A glutamate on a short loop between two strands, flanked by an aspartate and a second glutamate, is the landmark of this site on a DUF551 domain-containing protein from Morganellaceae. The binder is an antibody Fv, numbered sequentially along each chain. All structures and outcomes here are computed predictions, with nothing measured at the bench.

Target: MQGTNWVKVSEGLPKDYMVVLTKNNGAIVRAIFIHDEEKNPTFIHFSRNGKRRILGDVTEWYSPINARG

Starting Fv: VH: QVQLVQSGAEVKKPGASVKVSCKASGYTDTRAFVHWVRQAPGQGLEWMGRIYIKYGEIKYAPRLQDRVTMTRDTSTSTVYMELSSLRSEDTAVYYCARVDTYSDSIEWVWGQGTTVTVSS VL: DVVMTQSPLSLPVTLGQPASISCKSSQSLLRSTGHNSLNWFQQRPGQSPRRLIYKASNRLSGVPDRFSGSGSGTDFTLKISRVEAEDVGVYYCMQNLQAPYTFGQGTRLEIK

The two are predicted to dock like this:
């Protein structure tokens, strides 16, 4: 699927606590978005083994489009 | 206003483990970071790591990562720091500090500190 | 690890006079957002630390306006325009750009 809804981080950010897909070093990685304790944009990856890690090189993100809207 | 109460002072022998608790009181929310910072007698501050409570995302200081474990119990508003394989140089006051992420405040709210003494 | 170097380490000051503390980092603390990830903490004798300044120059709520932070990149300064008796303690800079977060050695401010 061509990701016409991919948003560059430089142009826009998700709302806090949204689950999004991210582009990270050429891979698509699922993450939850928050603003950290200094209000910096932060993407947290939940790995299959339950570990959580902040992603360092997110350039773009995607959220599903509401098909009805 | 949030207050942090830490568990009491501990005396340990080398090789043992210590688990320090940090309980938040007042109105609290899981959307917060809790940092652990220690201070050896007469010395400066050393950051040990932090946990984001809501999602359990943890970052440890690399120098300690093989010996430190941070956990949370959201039902009791308590976070824990456990340090294993204790050495005399682990003698310090251990602080927790909380920063909310859901409000405009970025204050670090500190616990009172927990003195851990490691002696043979 | 980012090394934080403070000077001076001991700072005797006459009441009512200004004080200035330098903090230098081994690498730039400037984020792509244009903000510096540099903090100043105060620790009064026998007390837990307290954050005074974040992002190099922003005072926390309740911090008197006689405290000001400045600098960018690798060179940062905390100034107290008129030292008061309650300002006695140790001041630490800290970077939170990358883990491990690291503190300077501390500057002990004393009234002479």
């Amino acid at each position: 699927m061509q990701g016409t809804n991919w948003v560059k981080v430089s142009e826009g950010l998700p709302k806090d606590y949204m689950v999004v897909l991210t582009k990270n070093n050429g891979a698509i990685v699922r993450a939850i978005f928050i603003h950290d304790e200094e209000k910096n944009p932060t993407f947290i990856h939940f790995s299959r083994n339950g570990k959580r890690r902040i992603l360092g090189d997110v350039t773009e993100w995607y959220s599903p489009i509401n098909a009805r809207g | 206003q949030v207050q942090l109460v830490q568990s009491g002072a501990e005396v340990k022998k080398p090789g043992a483990s210590v688990k320090v608790s940090c309980k938040a009181s007042g109105y609290t929310d899981t959307r917060a970071f809790v940092h652990w910072v220690r201070q050896a007698p007469g010395q400066g501050l050393e950051w040990m790591g932090r946990i984001y409570i809501k999602y359990g995302e943890i970052k440890y200081a690399p120098r300690l990562q093989d010996r430190v474990t941070m956990t949370r119990d959201t039902s009791t508003s308590t976070v824990y720091m456990e340090l294993s394989s204790l050495r005399s140089e682990d003698t310090a006051v251990y602080y927790c500090a909380r920063v909310d992420t859901y409000s405009d405040s970025i204050e670090w709210v500190w616990g009172q500190g927990t003195t851990v003494t490691v002696s043979s | 690890d980012v090394v934080m170097t403070q000077s001076p380490l001991s700072l005797p000051v006459t009441l009512g006079q200004p004080a200035s503390i330098s903090c230098k980092s081994s690498q730039s603390l400037l984020r792509s957002t244009g903000h510096n990830s540099l903090n100043w903490f105060q620790q009064r004798p026998g007390q837990s630390p307290r954050r005074l300044i974040y992002k190099a120059s922003n005072r926390l709520s309740g911090v008197p306006d006689r405290f000001s932070g400045s600098g960018s990149g690798t060179d940062f300064t905390l100034k107290i325009s008129r030292v008061e008796a309650e300002d006695v303690g140790v001041y630490y800079c800290m970077q939170n750009l990358q883990a491990p977060y690291t503190f300077g050695q501390g500057t002990r401010l004393e009234i002479k």

That glutamate, target Glu37, lies against heavy-chain Phe33, Val99 and Thr101 and hydrogen-bonds to heavy-chain His35. Its neighbour Glu38 forms a salt bridge with light-chain Arg51. Along the strands, CDR-H2 covers a largely hydrophobic target surface that includes Tyr17, Ile32, Ile34, Ile44 and Phe46.

The first candidate carries heavy-chain Tyr55Gly and is predicted to fall far short of the starting design. The tyrosine rests on target Tyr17, Ile32 and Phe46, with a backbone hydrogen bond to Arg52. With glycine the antibody cannot be placed reliably, probably because this patch needs the cover of a ring.

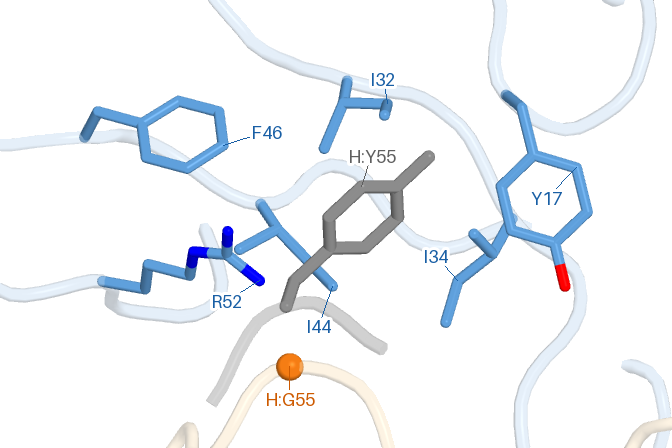
Heavy-chain Tyr55Gly, with the old side chain in gray, the new residue in orange and target residues including Tyr17, Ile32 and Phe46 in blue. In every panel, a dashed line is a polar contact in that particular model; the text goes by what most predictions agree on, which may be fewer bonds.

The heavy-chain Phe33Tyr and Tyr102Ile variant shows poorer predicted binding. Phe33 in CDR-H1 contacts target Asp36 and Glu37, while Tyr102 in CDR-H3 has no consistent partner. The new complex is too uncertain to interpret, and neither replacement can be blamed alone.

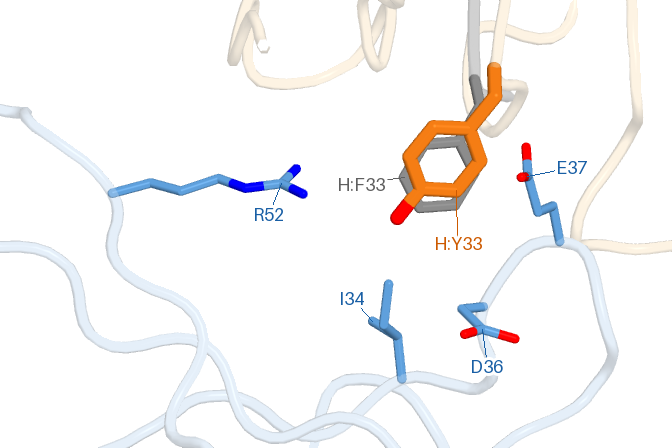
Heavy-chain Phe33Tyr with target Ile34, Asp36, Glu37 and Arg52.

With heavy-chain Ile106Arg, affinity is expected to rise sharply. This CDR-H3 isoleucine leans on target Lys39, whereas arginine makes a salt bridge to Glu38. Heavy-chain Tyr55 also picks up target Ile34, and light-chain Lys55 releases the Glu38 backbone. Another positive charge against the acidic loop is the likely benefit, and this becomes the best design so far.

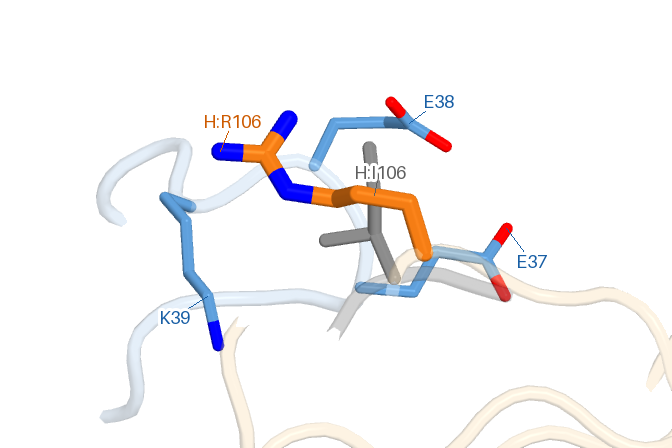
Heavy-chain Ile106Arg with target Glu37, Glu38 and Lys39.

Bearing heavy-chain Tyr55Phe and Arg106Leu, the antibody is modelled to bind much less strongly than the best design so far. Phenylalanine keeps the tyrosine's contacts except target Ile34. Leucine touches target Glu38 but cannot pair with its charge, so I suspect the lost salt bridge, though this candidate does not separate the two.

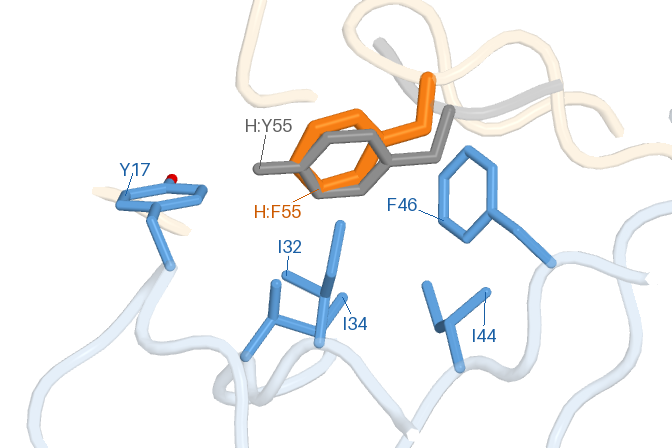
Heavy-chain Tyr55Phe with target Tyr17, Ile32, Ile34, Ile44 and Phe46.

The next candidate carries light-chain Asn96Asp and is computed to trail the best design so far by a wide margin. In that design the CDR-L3 asparagine hydrogen-bonds to target Glu38. Aspartate gives no dependable binding geometry, plausibly because it trades a hydrogen-bond donor for a charge that repels the glutamate.

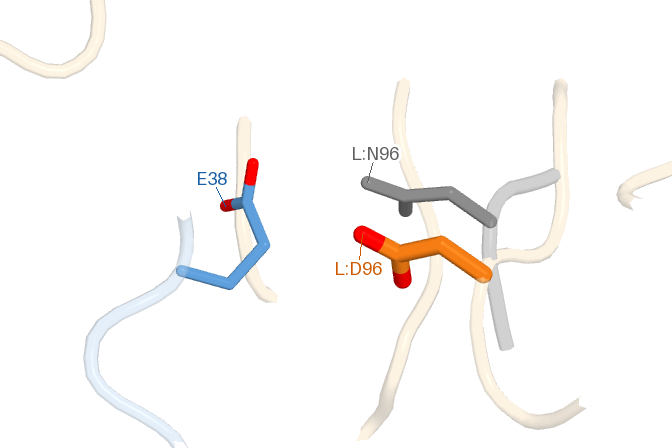
Light-chain Asn96Asp with target Glu38.

The heavy-chain Tyr52Phe and Tyr55Phe variant shows better predicted binding. Phe52 keeps target Ile34 and adds Ile44, while Phe55 gives up only Ile34. Heavy-chain His35 loses its packing against target Glu37, and light-chain Asn96 its bond to Glu38. Less polar rings may suit the hydrophobic strands, but the credit belongs to the pair, and both are carried forward.

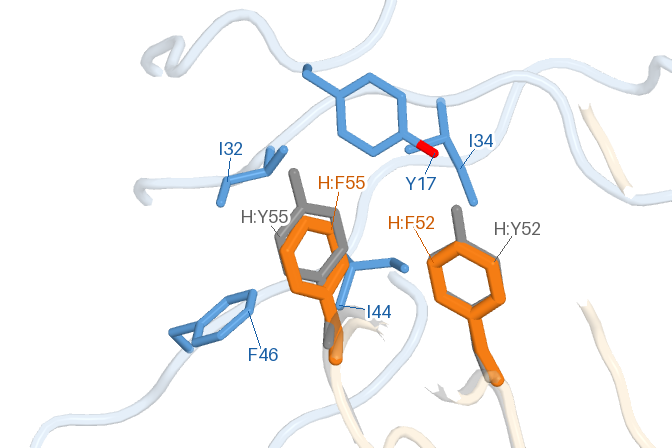
Heavy-chain Tyr52Phe and Tyr55Phe with target Tyr17, Ile32, Ile34, Ile44 and Phe46.

With heavy-chain Phe33Tyr alone, predicted affinity stays about where it is. Either ring lies against target Asp36 and Glu37. The heavy-chain His35 and light-chain Asn96 contacts return without evident benefit, and the replacement is not kept.

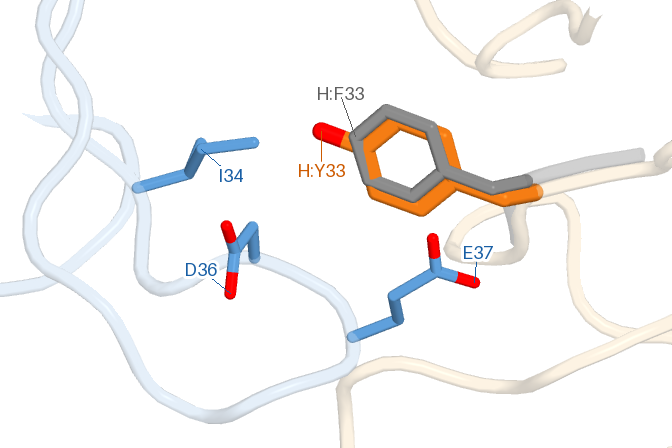
Heavy-chain Phe33Tyr with target Ile34, Asp36 and Glu37.

Bearing heavy-chain Phe33Tyr together with Gly56Asp, the antibody is predicted to bind more strongly. Tyr33 sits as before, the same His35 and Asn96 contacts return, and heavy-chain Phe55 reaches target Ile44. Since Phe33Tyr alone is neutral, the aspartate appears to make the difference, at least alongside Tyr33. Like the glycine, it only grazes target Arg52, so attraction between their charges is a guess that the contacts do not establish. Both replacements stay.

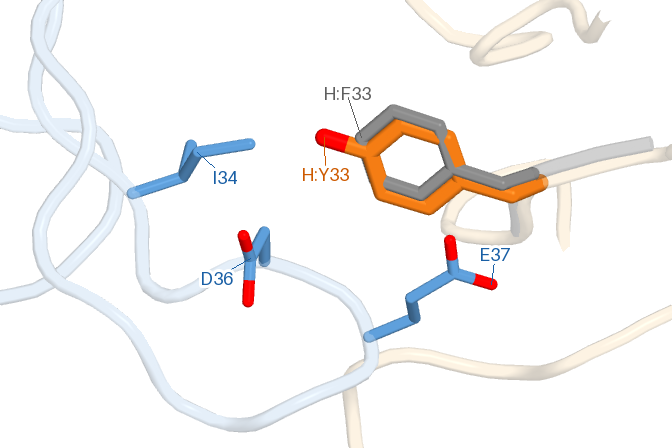
Heavy-chain Phe33Tyr beside target Ile34, Asp36 and Glu37.

A candidate carrying heavy-chain Arg106Asp is predicted to underperform the best design so far severely. The salt bridge to target Glu38 disappears, and aspartate merely brushes Glu37, presumably repelled by the loop. Light-chain Asn96 also lets go of Glu38. New contacts from light-chain Arg31 to target Asn40 and light-chain Lys55 to the Glu38 backbone do not compensate.

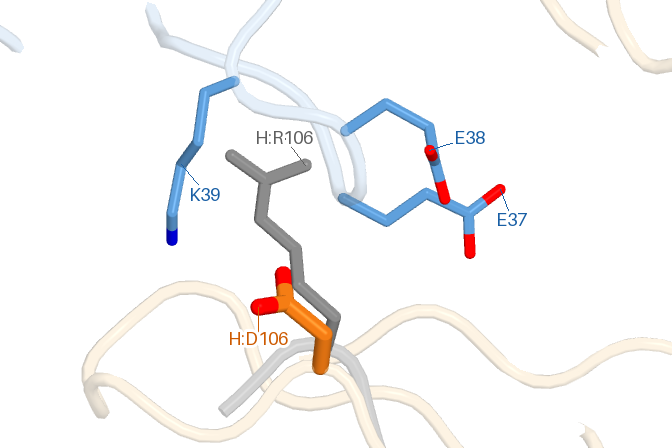
Heavy-chain Arg106Asp with target Glu37, Glu38 and Lys39.

The heavy-chain Tyr33Arg variant shows much poorer computed binding. The ring against target Asp36 and Glu37 is gone, and no trustworthy arrangement emerges. Despite its acidic neighbours, this position seems to need a flat packing surface more than a positive charge.

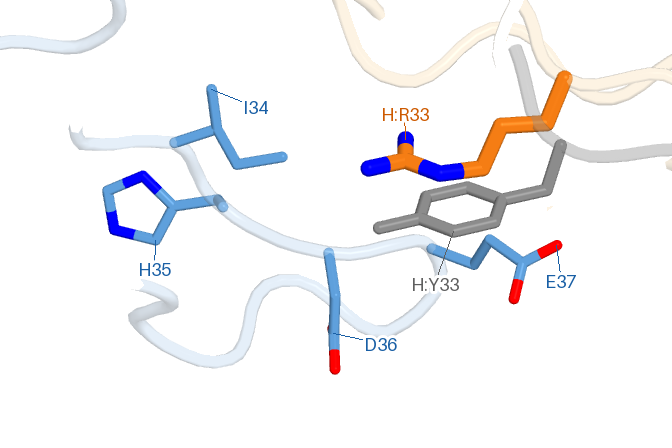
Heavy-chain Tyr33Arg with target Ile34, His35, Asp36 and Glu37.

With heavy-chain Arg31Leu, affinity is expected to drop steeply. Both side chains touch target Tyr17 from CDR-H1, but with leucine, heavy-chain Lys54, Phe55 and Thr101 lose target Tyr17, Ile44 and Asp36, respectively. Arginine may help seat the surrounding loops.

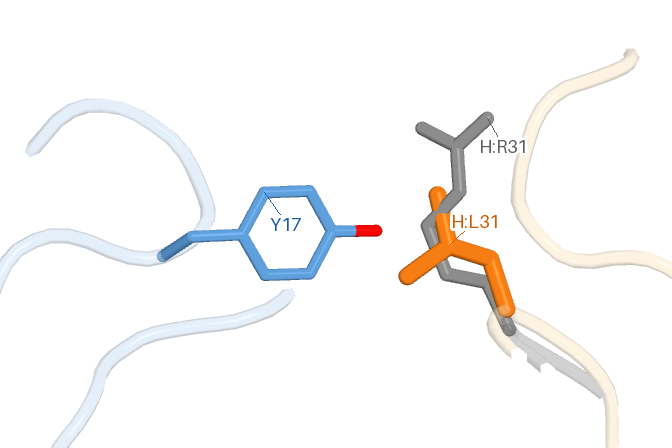
Heavy-chain Arg31Leu with target Tyr17.

Bearing heavy-chain Arg106Gln, the antibody is modelled to bind less strongly. Glutamine exchanges the salt bridge to target Glu38 for a hydrogen bond to the Glu37 backbone. Light-chain Arg31 and Lys55 gain the contacts seen with aspartate, while heavy-chain Phe55 and Thr101 lose target Ile44 and Asp36. A neutral donor apparently cannot stand in for the charge.

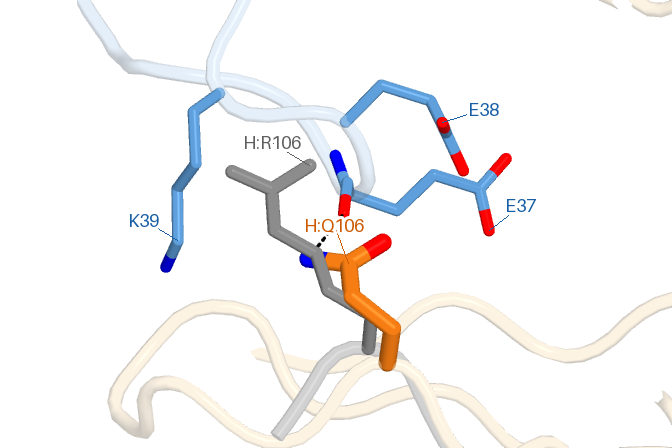
Heavy-chain Arg106Gln with target Glu37, Glu38 and Lys39.

The candidate carrying heavy-chain Arg106Leu alone falls behind the best design so far in predicted binding. Leucine rests against target Glu38 and Lys39, and light-chain Lys55 regains the Glu38 backbone, but the salt bridge is missing. This supports my suspicion about its earlier pairing with Tyr55Phe.

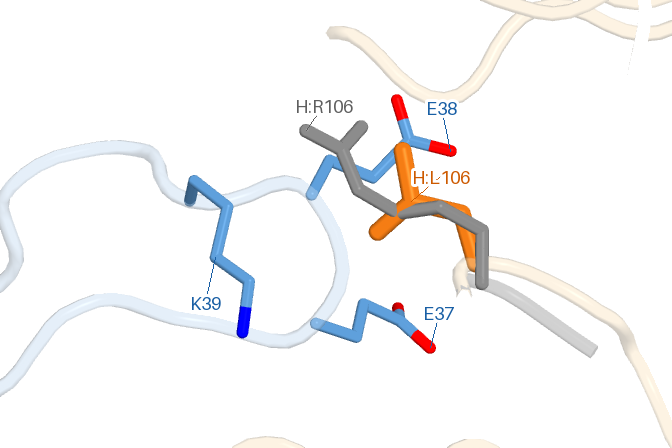
Heavy-chain Arg106Leu with target Glu37, Glu38 and Lys39.

The heavy-chain Arg31Trp and Tyr33His variant shows far poorer predicted binding. It alters the contact with target Tyr17 and that with Asp36 and Glu37 at once. The complex is poorly defined, so we cannot tell which change costs more.

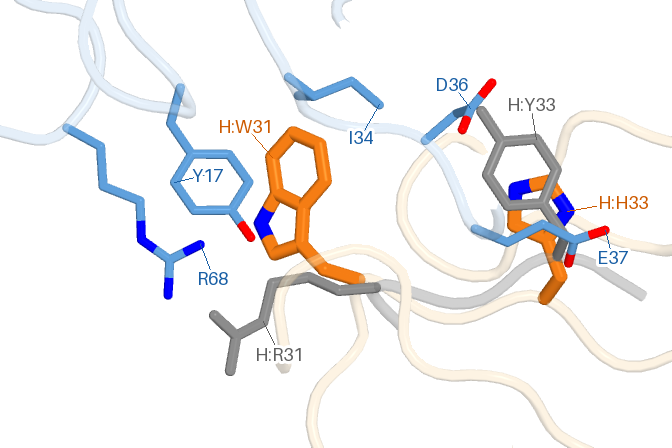
Heavy-chain Arg31Trp and Tyr33His with target residues including Tyr17, Asp36 and Glu37.

With heavy-chain Glu57Asp, computed affinity decreases greatly. This CDR-H2 glutamate lies against target Arg52 and Ile54, whereas aspartate reaches only Arg52. Heavy-chain Thr101 also loses target Asp36. As the charge is unchanged, length is the probable issue.

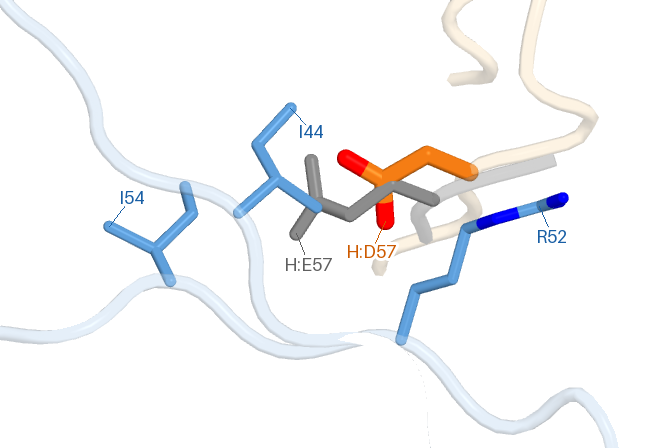
Heavy-chain Glu57Asp with target Ile44, Arg52 and Ile54.

The best design overall combines heavy-chain Phe33Tyr, Tyr52Phe, Tyr55Phe, Gly56Asp and Ile106Arg. It is predicted to bind far better than the start, with a confidently modelled interface.

Final Fv: VH: QVQLVQSGAEVKKPGASVKVSCKASGYTDTRAYVHWVRQAPGQGLEWMGRIFIKFDEIKYAPRLQDRVTMTRDTSTSTVYMELSSLRSEDTAVYYCARVDTYSDSREWVWGQGTTVTVSS VL: DVVMTQSPLSLPVTLGQPASISCKSSQSLLRSTGHNSLNWFQQRPGQSPRRLIYKASNRLSGVPDRFSGSGSGTDFTLKISRVEAEDVGVYYCMQNLQAPYTFGQGTRLEIK

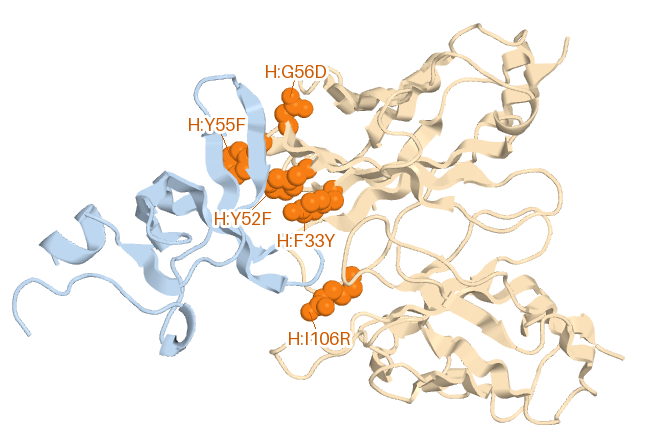
The whole final complex, with the target in pale blue, the antibody in pale orange and side chains that differ from the start as orange spheres.

At the acidic loop, the predictions favor surrounding target Glu38 with positive charges and donors: heavy-chain Arg106 with light-chain Arg51 and Asn96. Against target Asp36 and Glu37 they favor phenylalanine or tyrosine at heavy-chain position 33, with heavy-chain His35 bonding to Glu37.

Along the strands, they favor aromatic rings at heavy-chain positions 52 and 55, best as a phenylalanine pair, and heavy-chain Arg31 against target Tyr17. Near target Arg52 they prefer the full reach of heavy-chain Glu57, plus Asp56 in the company of Tyr33. The things to avoid are acidic side chains facing target Glu38 and, in the heavy chain, a neutral residue at 106, leucine at 31, a shortened side chain at 57, and loss of the ring at 33 or 55.